The binder covers a mixed surface on a nucleotide kinase from Bacillota: a patch of tryptophan, leucine and isoleucine side chains, together with loops and helices rich in charged and polar residues.

Target sequence: MKKLVIINGTMGVGKSTIVSNLYKQLENSVWLDGDWCWLMNPWNITEENKTMVMNNIHYILNQYLENSMFEYIFFTWVIHRESIFDEIVAGINRHDYKIVKITLTCSEEELIHRMQQDRRSEKEIENSLNRLGFYKTMNTQKLNTDGKDVGETVKALLKMIADER

The starting design is a three-helix minibinder of 73 residues: RHFKYLNSDDEAVQELWFLAESYFRFMGGTKEVLKELLKSIKQSVRSLKKKGEMKDVDPDEFAEEFEEVFGSN

Folding the sequences together gives this model.
Amino acid sequence: MKKLVIINGTMGVGKSTIVSNLYKQLENSVWLDGDWCWLMNPWNITEENKTMVMNNIHYILNQYLENSMFEYIFFTWVIHRESIFDEIVAGINRHDYKIVKITLTCSEEELIHRMQQDRRSEKEIENSLNRLGFYKTMNTQKLNTDGKDVGETVKALLKMIADER
Amino acid sequence: RHFKYLNSDDEAVQELWFLAESYFRFMGGTKEVLKELLKSIKQSVRSLKKKGEMKDVDPDEFAEEFEEVFGSN
């Protein structure tokens, strides 16, 4: 059964880097990043553009789920509210797939440390810290990334995805 | 420090902030990206207010707070 794997997490947790490595390790996989759907000039948040972006996300995910080549469909996006998961799922025209929702988490101490190593300002770190709690309480599977490099995180994700029936 | 928009519970404000932050980082997080993005943030606030989807938000204040958070060296 095909798996739609939705991965979110606060800014600074390494979501895009991790998934860019992860999908390459699974045969018959494909990746959509919701941020790609906002690459427009000028960048402008309007009701029409928000509607278009969500429609495009739904269309692309449906195309990936329909295509017989793909067994693993990865979707990454900020997803800072639980209702956004519901909105994404509501536009999928099939029910012969398994949804896997994974939130990448870390401790506050680890987030501060990583962002300091990346030379992010105290204000940007505070922004990410304020959001960390939102992610930890979501109805998703959690992967704590404390003490893990990218390779270790990818390996843990592969196990979580394989354990889903 | 008090962050009016960063800490807002308003869904439209949260959505604009998160989408702008994601775009900023996706585009490389440079000063050049930020400069153009601040213009776009103001226009987005004006557009959403005109459609009644956002209330009690000053475009300049929003952009100034965003710059304060992301504009450090």
């Amino acid at each position: 059964m095909k798996k739609l794997v939705i991965i979110n997490g606060t800014m600074g947790v390494g979501k895009s880097t991790i998934v860019s490595n992860l999908y390459k390790q699974l045969e018959n996989s494909v990746w959509l990043d919701g941020d790609w759907c906002w690459l427009m000039n000028p960048w402008n948040i309007t009701e029409e553009n928000k509607t278009m972006v969500m429609n495009n996300i739904h269309y692309i995910l449906n195309q990936y789920l329909e295509n017989s080549m793909f067994e693993y469909i990865f979707f990454t996006w900020v997803i800072h509210r639980e209702s956004i998961f519901d909105e994404i799922v509501a536009g999928i025209n099939r029910h012969d797939y398994k949804i896997v929702k994974i939130t990448l988490t870390c401790s506050e101490e680890e987030l501060i440390h990583r962002m300091q190593q990346d030379r992010r300002s105290e204000k940007e770190i505070e922004n990410s810290l304020n959001r960390l709690g939102f992610y930890k309480t979501m109805n998703t599977q959690k992967l704590n990334t404390d003490g893990k490099d990218v390779g270790e995180t990818v390996k843990a994700l592969l196990k979580m995805i394989a354990d889903e029936r | 420090r008090h962050f009016k928009y960063l800490n807002s519970d308003d869904e439209a404000v949260q959505e604009l902030w998160f989408l702008a932050e994601s775009y900023f980082r996706f585009m490389g997080g440079t000063k050049e990206v930020l400069k153009e993005l601040l213009k776009s943030i103001k226009q987005s606030v004006r557009s959403l207010k005109k459609k009644g989807e956002m209330k009690d938000v000053d475009p300049d204040e929003f952009a100034e707070e965003f710059e304060e958070v992301f504009g450090s060296n």

All structures and outcomes here are computed predictions, untested by experiment. Each trial makes mutations in the best binder so far, called the template.

Is the variant with p.Asn7Tyr and p.Leu16Phe predicted to out-bind the template? No, it ties. Loop position 7 trades a hydrogen bond to target Asn130 for one to Glu126. In helix 1, phenylalanine rests against target Trp43 and Ile45 just as leucine does, so its extra bulk finds no new partner. Neither mutation is kept.

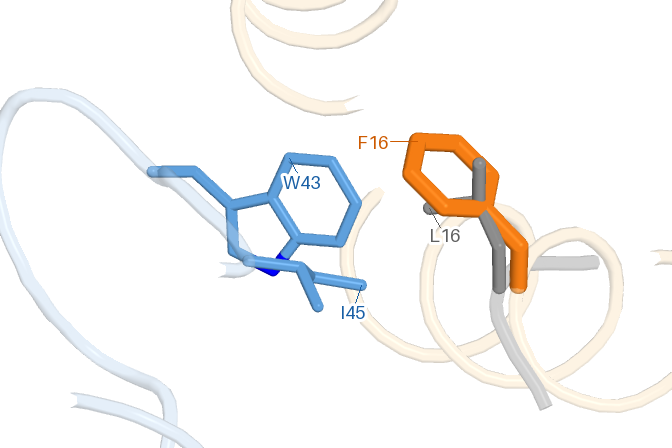
The mutation p.Leu16Phe, with the old side chain gray, the new one orange, and target Trp43 and Ile45 blue. Here and below, any dashes link polar atoms that lie close in one sampled model; the description keeps to bonds found in a majority of the models.

Weaker or stronger in prediction: the binder with p.Asn73Asp? Neither. The terminal asparagine only grazes target Arg119, and aspartate holds no lasting contact despite its complementary charge. The template stands.

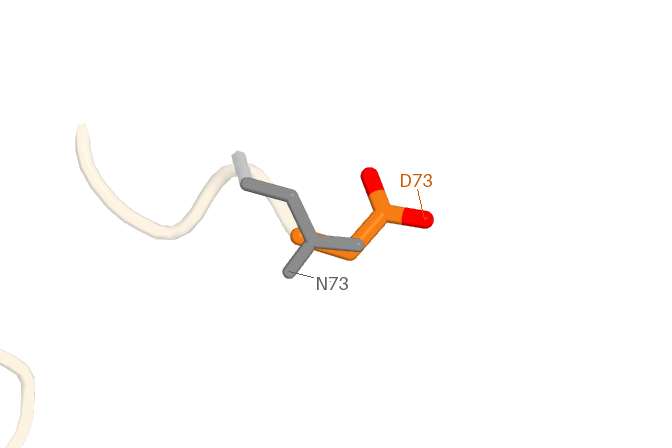
The mutation p.Asn73Asp, with no target residue near enough to draw.

What is the predicted effect of p.Arg25Lys on binding? Neutral: binding is about the same. Lysine preserves the salt bridge from helix 1 to target Glu124 and shifts its packing from Arg120 to Met11, while staying near Arg120's like charge. Either positive side chain seems to serve, and arginine stays.

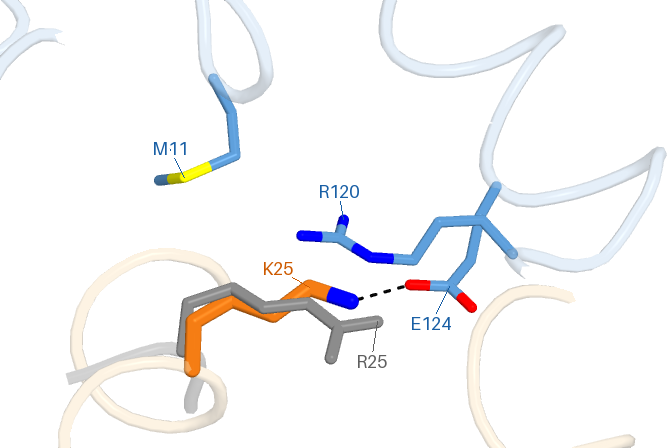
The mutation p.Arg25Lys beside target Met11, Arg120 and Glu124.

Can p.Ser22Asn with p.Gln43Arg beat the template's predicted binding? No, the two designs are level. Both original residues scarcely reach the target. Asparagine in helix 1 now meets target Met11 and Val78, and arginine in helix 2 meets Asn44, but binder Tyr23 leaves target Leu39. The pair is set aside.

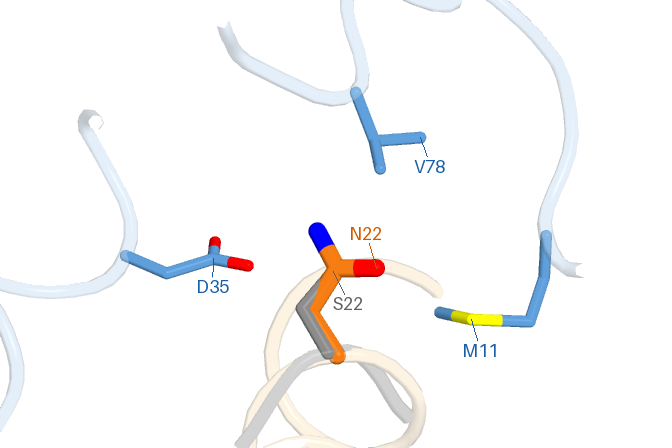
The mutation p.Ser22Asn among target Met11, Asp35 and Val78.

Is modelled binding weaker or stronger with p.Ser40Asn? Stronger. Serine in helix 2 lies against target Trp43 and hydrogen-bonds to its backbone. Asparagine keeps only the packing, so the contacts do not explain the gain. This variant becomes the template.

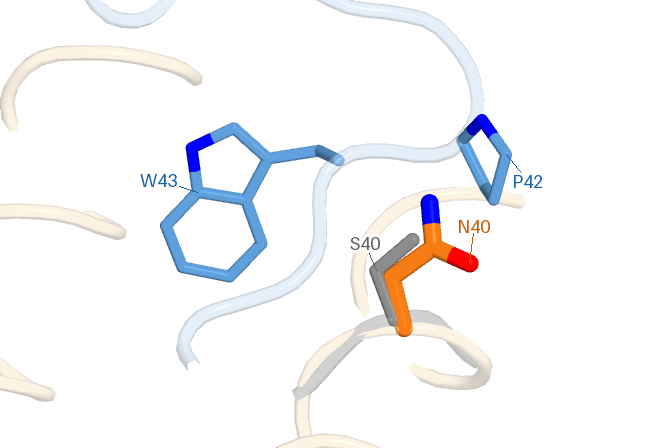
The mutation p.Ser40Asn next to target Pro42 and Trp43.

How do p.Glu21His, p.Arg25Leu and p.Phe70Leu affect computed binding? Unfavourably: binding suffers. Histidine replaces a repulsion from target Glu124 with a hydrogen bond, and position 70 in helix 3 still touches that glutamate. Leucine at 25, however, cannot form the salt bridge to it. That loss may be the cost, though no mutation is isolated, and all are dropped.

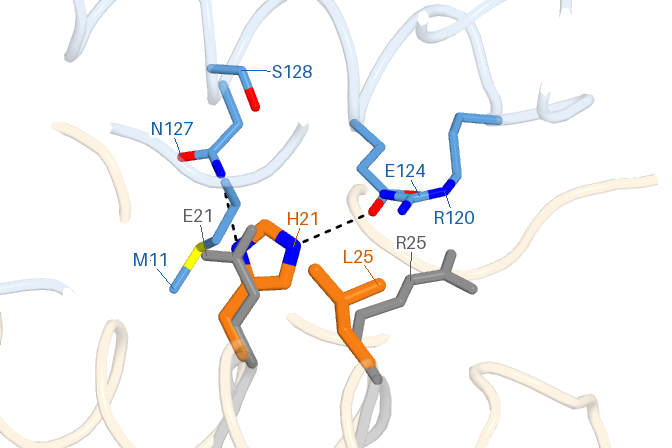
The mutations p.Arg25Leu and p.Glu21His near target Met11, Arg120, Glu124 and Asn127.

Is the p.Val69Ile variant expected to out-bind the template? No, it ties. This helix 3 residue gives up packing against target Glu124 and a backbone hydrogen bond to Ser121, and leans on Asn127 instead. The exchange appears even, and valine remains.

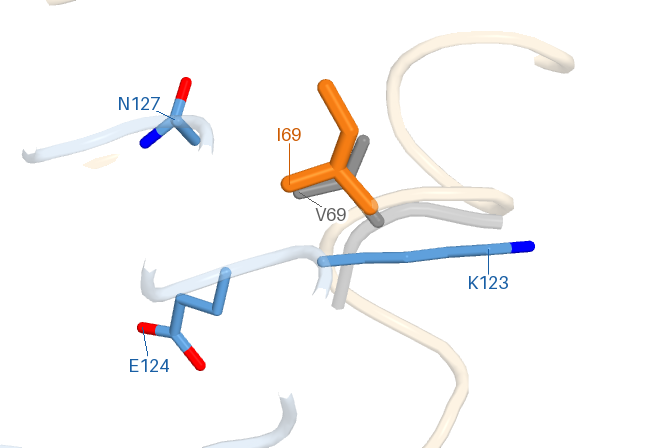
The mutation p.Val69Ile with target Lys123, Glu124 and Asn127.

Weaker or stronger, as modelled: the binder with p.Leu6His, p.Ala20Met and p.Phe26Trp? Far weaker. Histidine and tryptophan add hydrogen bonds to target Asn130 and Asp35, respectively. Methionine still contacts target Trp43, but binder Leu16 and Asn40 lose that ring while Leu19 and Ile41 gain it. Larger side chains may be shifting the helices, though the blame cannot be assigned to one. The template is unchanged.

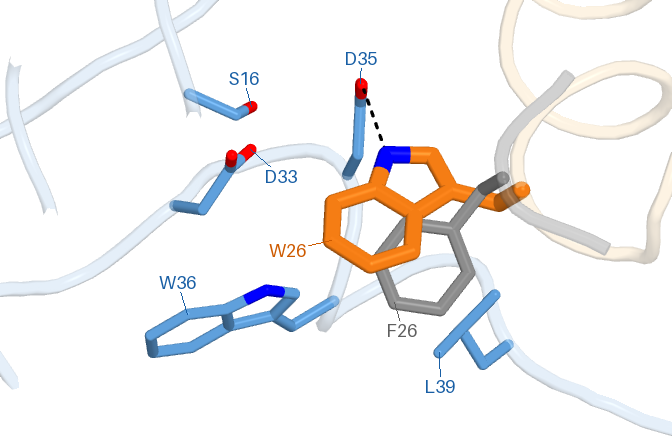
The mutation p.Phe26Trp beside target Asp35, Trp36 and Leu39.

Can p.Leu6Ile with p.Phe18Ile improve on the template's predicted binding? No, it comes out even. Loop position 6 stays against target Asn127. In helix 1, isoleucine at 18 loses target Val78 but holds His80 and Arg131, suggesting that an aromatic ring is dispensable here. Neither mutation is adopted.

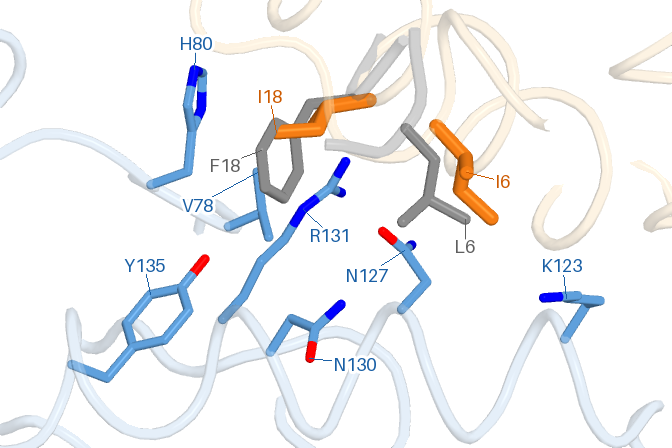
The mutations p.Phe18Ile and p.Leu6Ile with target Val78, His80, Asn127 and Arg131.

Do p.Gln14His and p.Ser47Val make predicted binding weaker or stronger? Much weaker. Histidine in helix 1 settles against target His80, which glutamine only brushes. Position 47 in helix 2 remains marginal, while its neighbour Leu48 loses target Thr46. These small changes do not account for so large a fall, and both mutations are discarded.

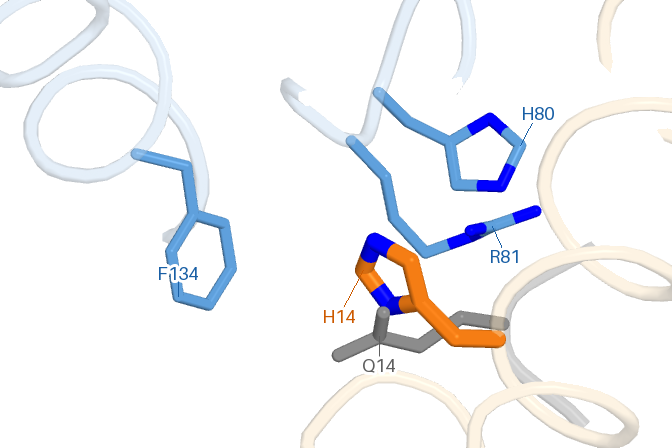
The mutation p.Gln14His near target His80, Arg81 and Phe134.

What do p.Phe3Met, p.Glu21Met and p.Phe70Trp do to modelled binding? The effect is unfavourable. Positions 3 and 70 keep their partners, target Lys123 and Glu124. Methionine at 21 loses glutamate's hydrogen bond to target Asn127, binder Trp17 loses its own, and binder Arg25 no longer bridges to Glu124. The thinner polar network plausibly explains the decline, and the template stays.

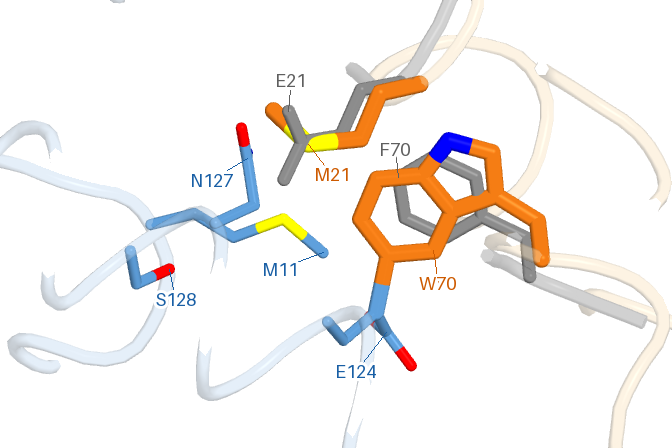
The mutations p.Glu21Met and p.Phe70Trp around target Met11, Glu124 and Asn127.

Is the p.Phe18Pro variant predicted to out-bind the template? No, it falls short. Proline keeps target His80 and Arg131 and loses Val78, as the tolerated isoleucine does. The likelier problem is therefore the backbone: proline lacks an amide hydrogen and may distort helix 1. Phenylalanine is retained.

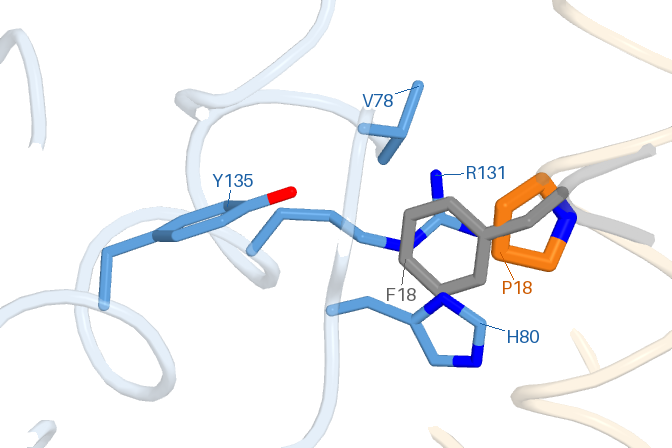
The mutation p.Phe18Pro facing target Val78, His80 and Arg131.

Weaker or stronger in prediction: the binder with p.Phe3Leu, p.Tyr23Phe and p.Arg25Val? Weaker. Position 23 extends its packing from target Trp43 to Trp38 and Leu39, but loop position 3 slips off target Lys123. Valine at 25 keeps only target Met11, losing Arg120 and Glu124. A nonpolar residue at 25 is again a suspect, though not isolated. None of the three is kept.

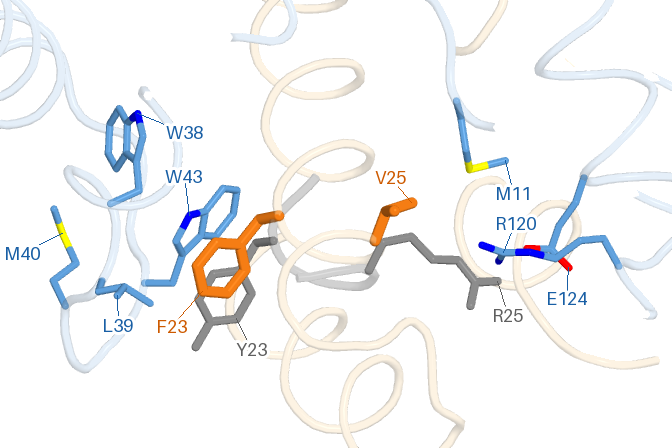
The mutations p.Arg25Val and p.Tyr23Phe with target Met11, Trp38, Leu39, Trp43 and Glu124.

How is computed binding affected by p.Glu15Asp and p.Tyr23His? Favourably: binding improves. Glutamate in helix 1 pairs with target Lys50, whereas the shorter aspartate forms a salt bridge with Arg81 and a hydrogen bond to His80. Histidine keeps tyrosine's place against target Trp43, and binder Leu19 gains target Trp77. The redirected acid may help, but the credit belongs to the pair, and both enter the template.

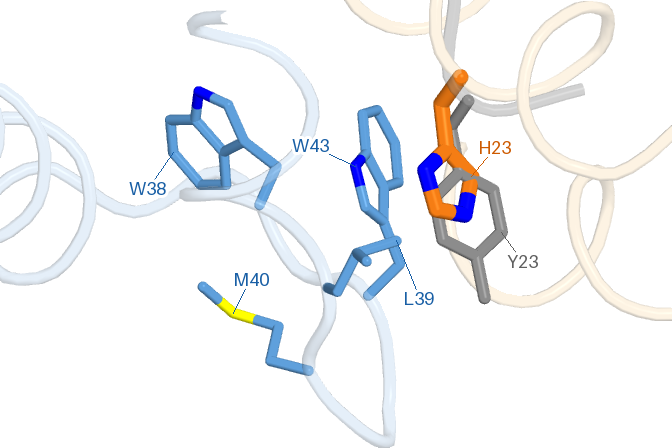
The mutation p.Tyr23His beside target Trp38, Leu39 and Trp43.

Can p.Asp15Glu, p.Ser22Asp and p.Phe26Ala together surpass the template's predicted binding? No, they fall short. Position 15 returns to target Lys50 and gives up Arg81. Aspartate at 22 puts a like charge beside target Asp35, where serine makes a hydrogen bond, and alanine at 26 no longer reaches target Trp36 or Leu39. Any of these could hurt, and all are rejected.

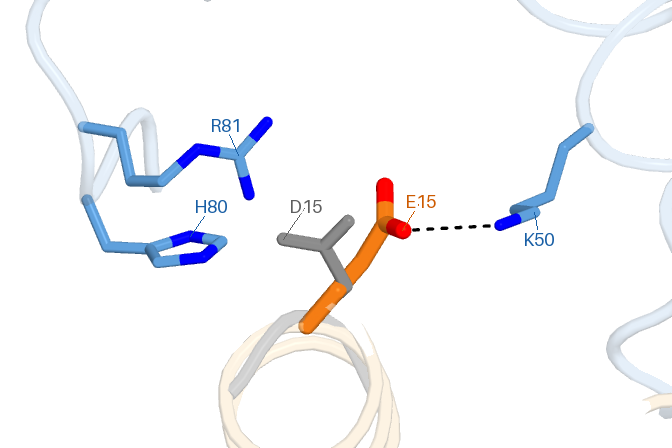
The mutation p.Asp15Glu among target Lys50, His80 and Arg81.

Is expected binding weaker or stronger with p.Arg25Tyr? Neither. Tyrosine replaces the salt bridge to target Glu124 and the repulsion from Arg120 with hydrogen bonds to both, and lies against Met11. This suggests that a polar tip can stand in for a positive charge. The template keeps arginine.

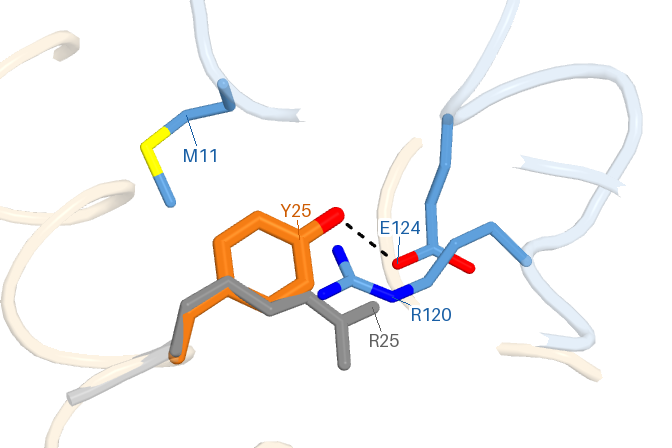
The mutation p.Arg25Tyr near target Met11, Arg120 and Glu124.

What is the predicted effect of p.Leu6Ala, p.Gln43Arg and p.Lys51Glu? Favourable: binding improves. In helix 2, arginine lies along target Pro42 and Asn44, and glutamate adds a hydrogen bond to the backbone of target Glu47. Alanine largely withdraws from target Asn127 and loses a backbone hydrogen bond to Arg131. The helix 2 contacts may outweigh this, although p.Gln43Arg also appears in an earlier tie. All three are carried forward.

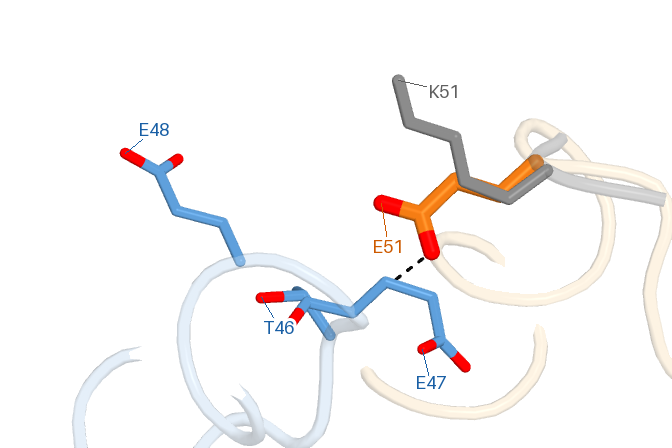
The mutation p.Lys51Glu alongside target Thr46, Glu47 and Glu48.

The best design combines p.Leu6Ala, p.Glu15Asp, p.Tyr23His, p.Ser40Asn, p.Gln43Arg and p.Lys51Glu. It is predicted to bind far better than the start, with a confidently modelled interface.

Final sequence: RHFKYANSDDEAVQDLWFLAESHFRFMGGTKEVLKELLKNIKRSVRSLKKEGEMKDVDPDEFAEEFEEVFGSN

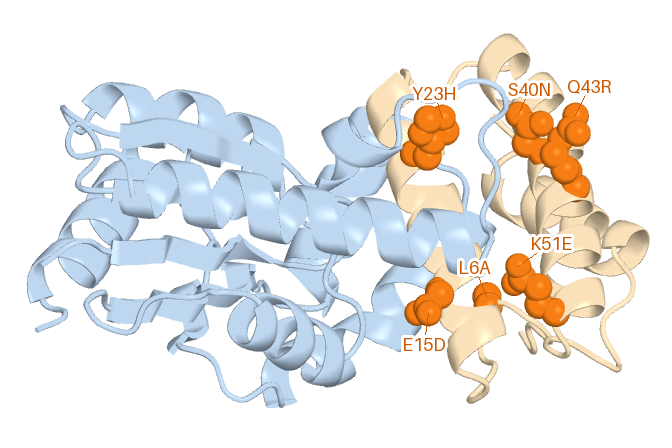
The whole final complex, with the target pale blue, the binder pale orange and side chains that differ from the start as orange spheres.

The predictions favour a binder that surrounds target Trp43 and Ile45, using Leu16, Leu19, Ala20 and His23 from helix 1 and Leu37, Asn40, Ser44 and Leu48 from helix 2. Binder Phe26 extends this cover to target Trp36 and Leu39, while binder Arg43 and Glu51 follow the target from Pro42 to Glu47. Position 18 suits a helix-compatible hydrophobic residue such as phenylalanine or isoleucine.

Around that core, they favour matched polar groups: aspartate at 15 toward target His80 and Arg81, a neutral hydrogen bonder at 22 beside target Asp35, and arginine, lysine or tyrosine at 25 to reach target Glu124, against which helix 3 also rests.

They argue most directly against proline at 18. On the less certain evidence of combined mutations, they also disfavour leucine or valine at 25, replacing binder Glu21, enlarging positions 20 and 26 together, an acid at 22 with alanine at 26, and histidine at 14 with valine at 47.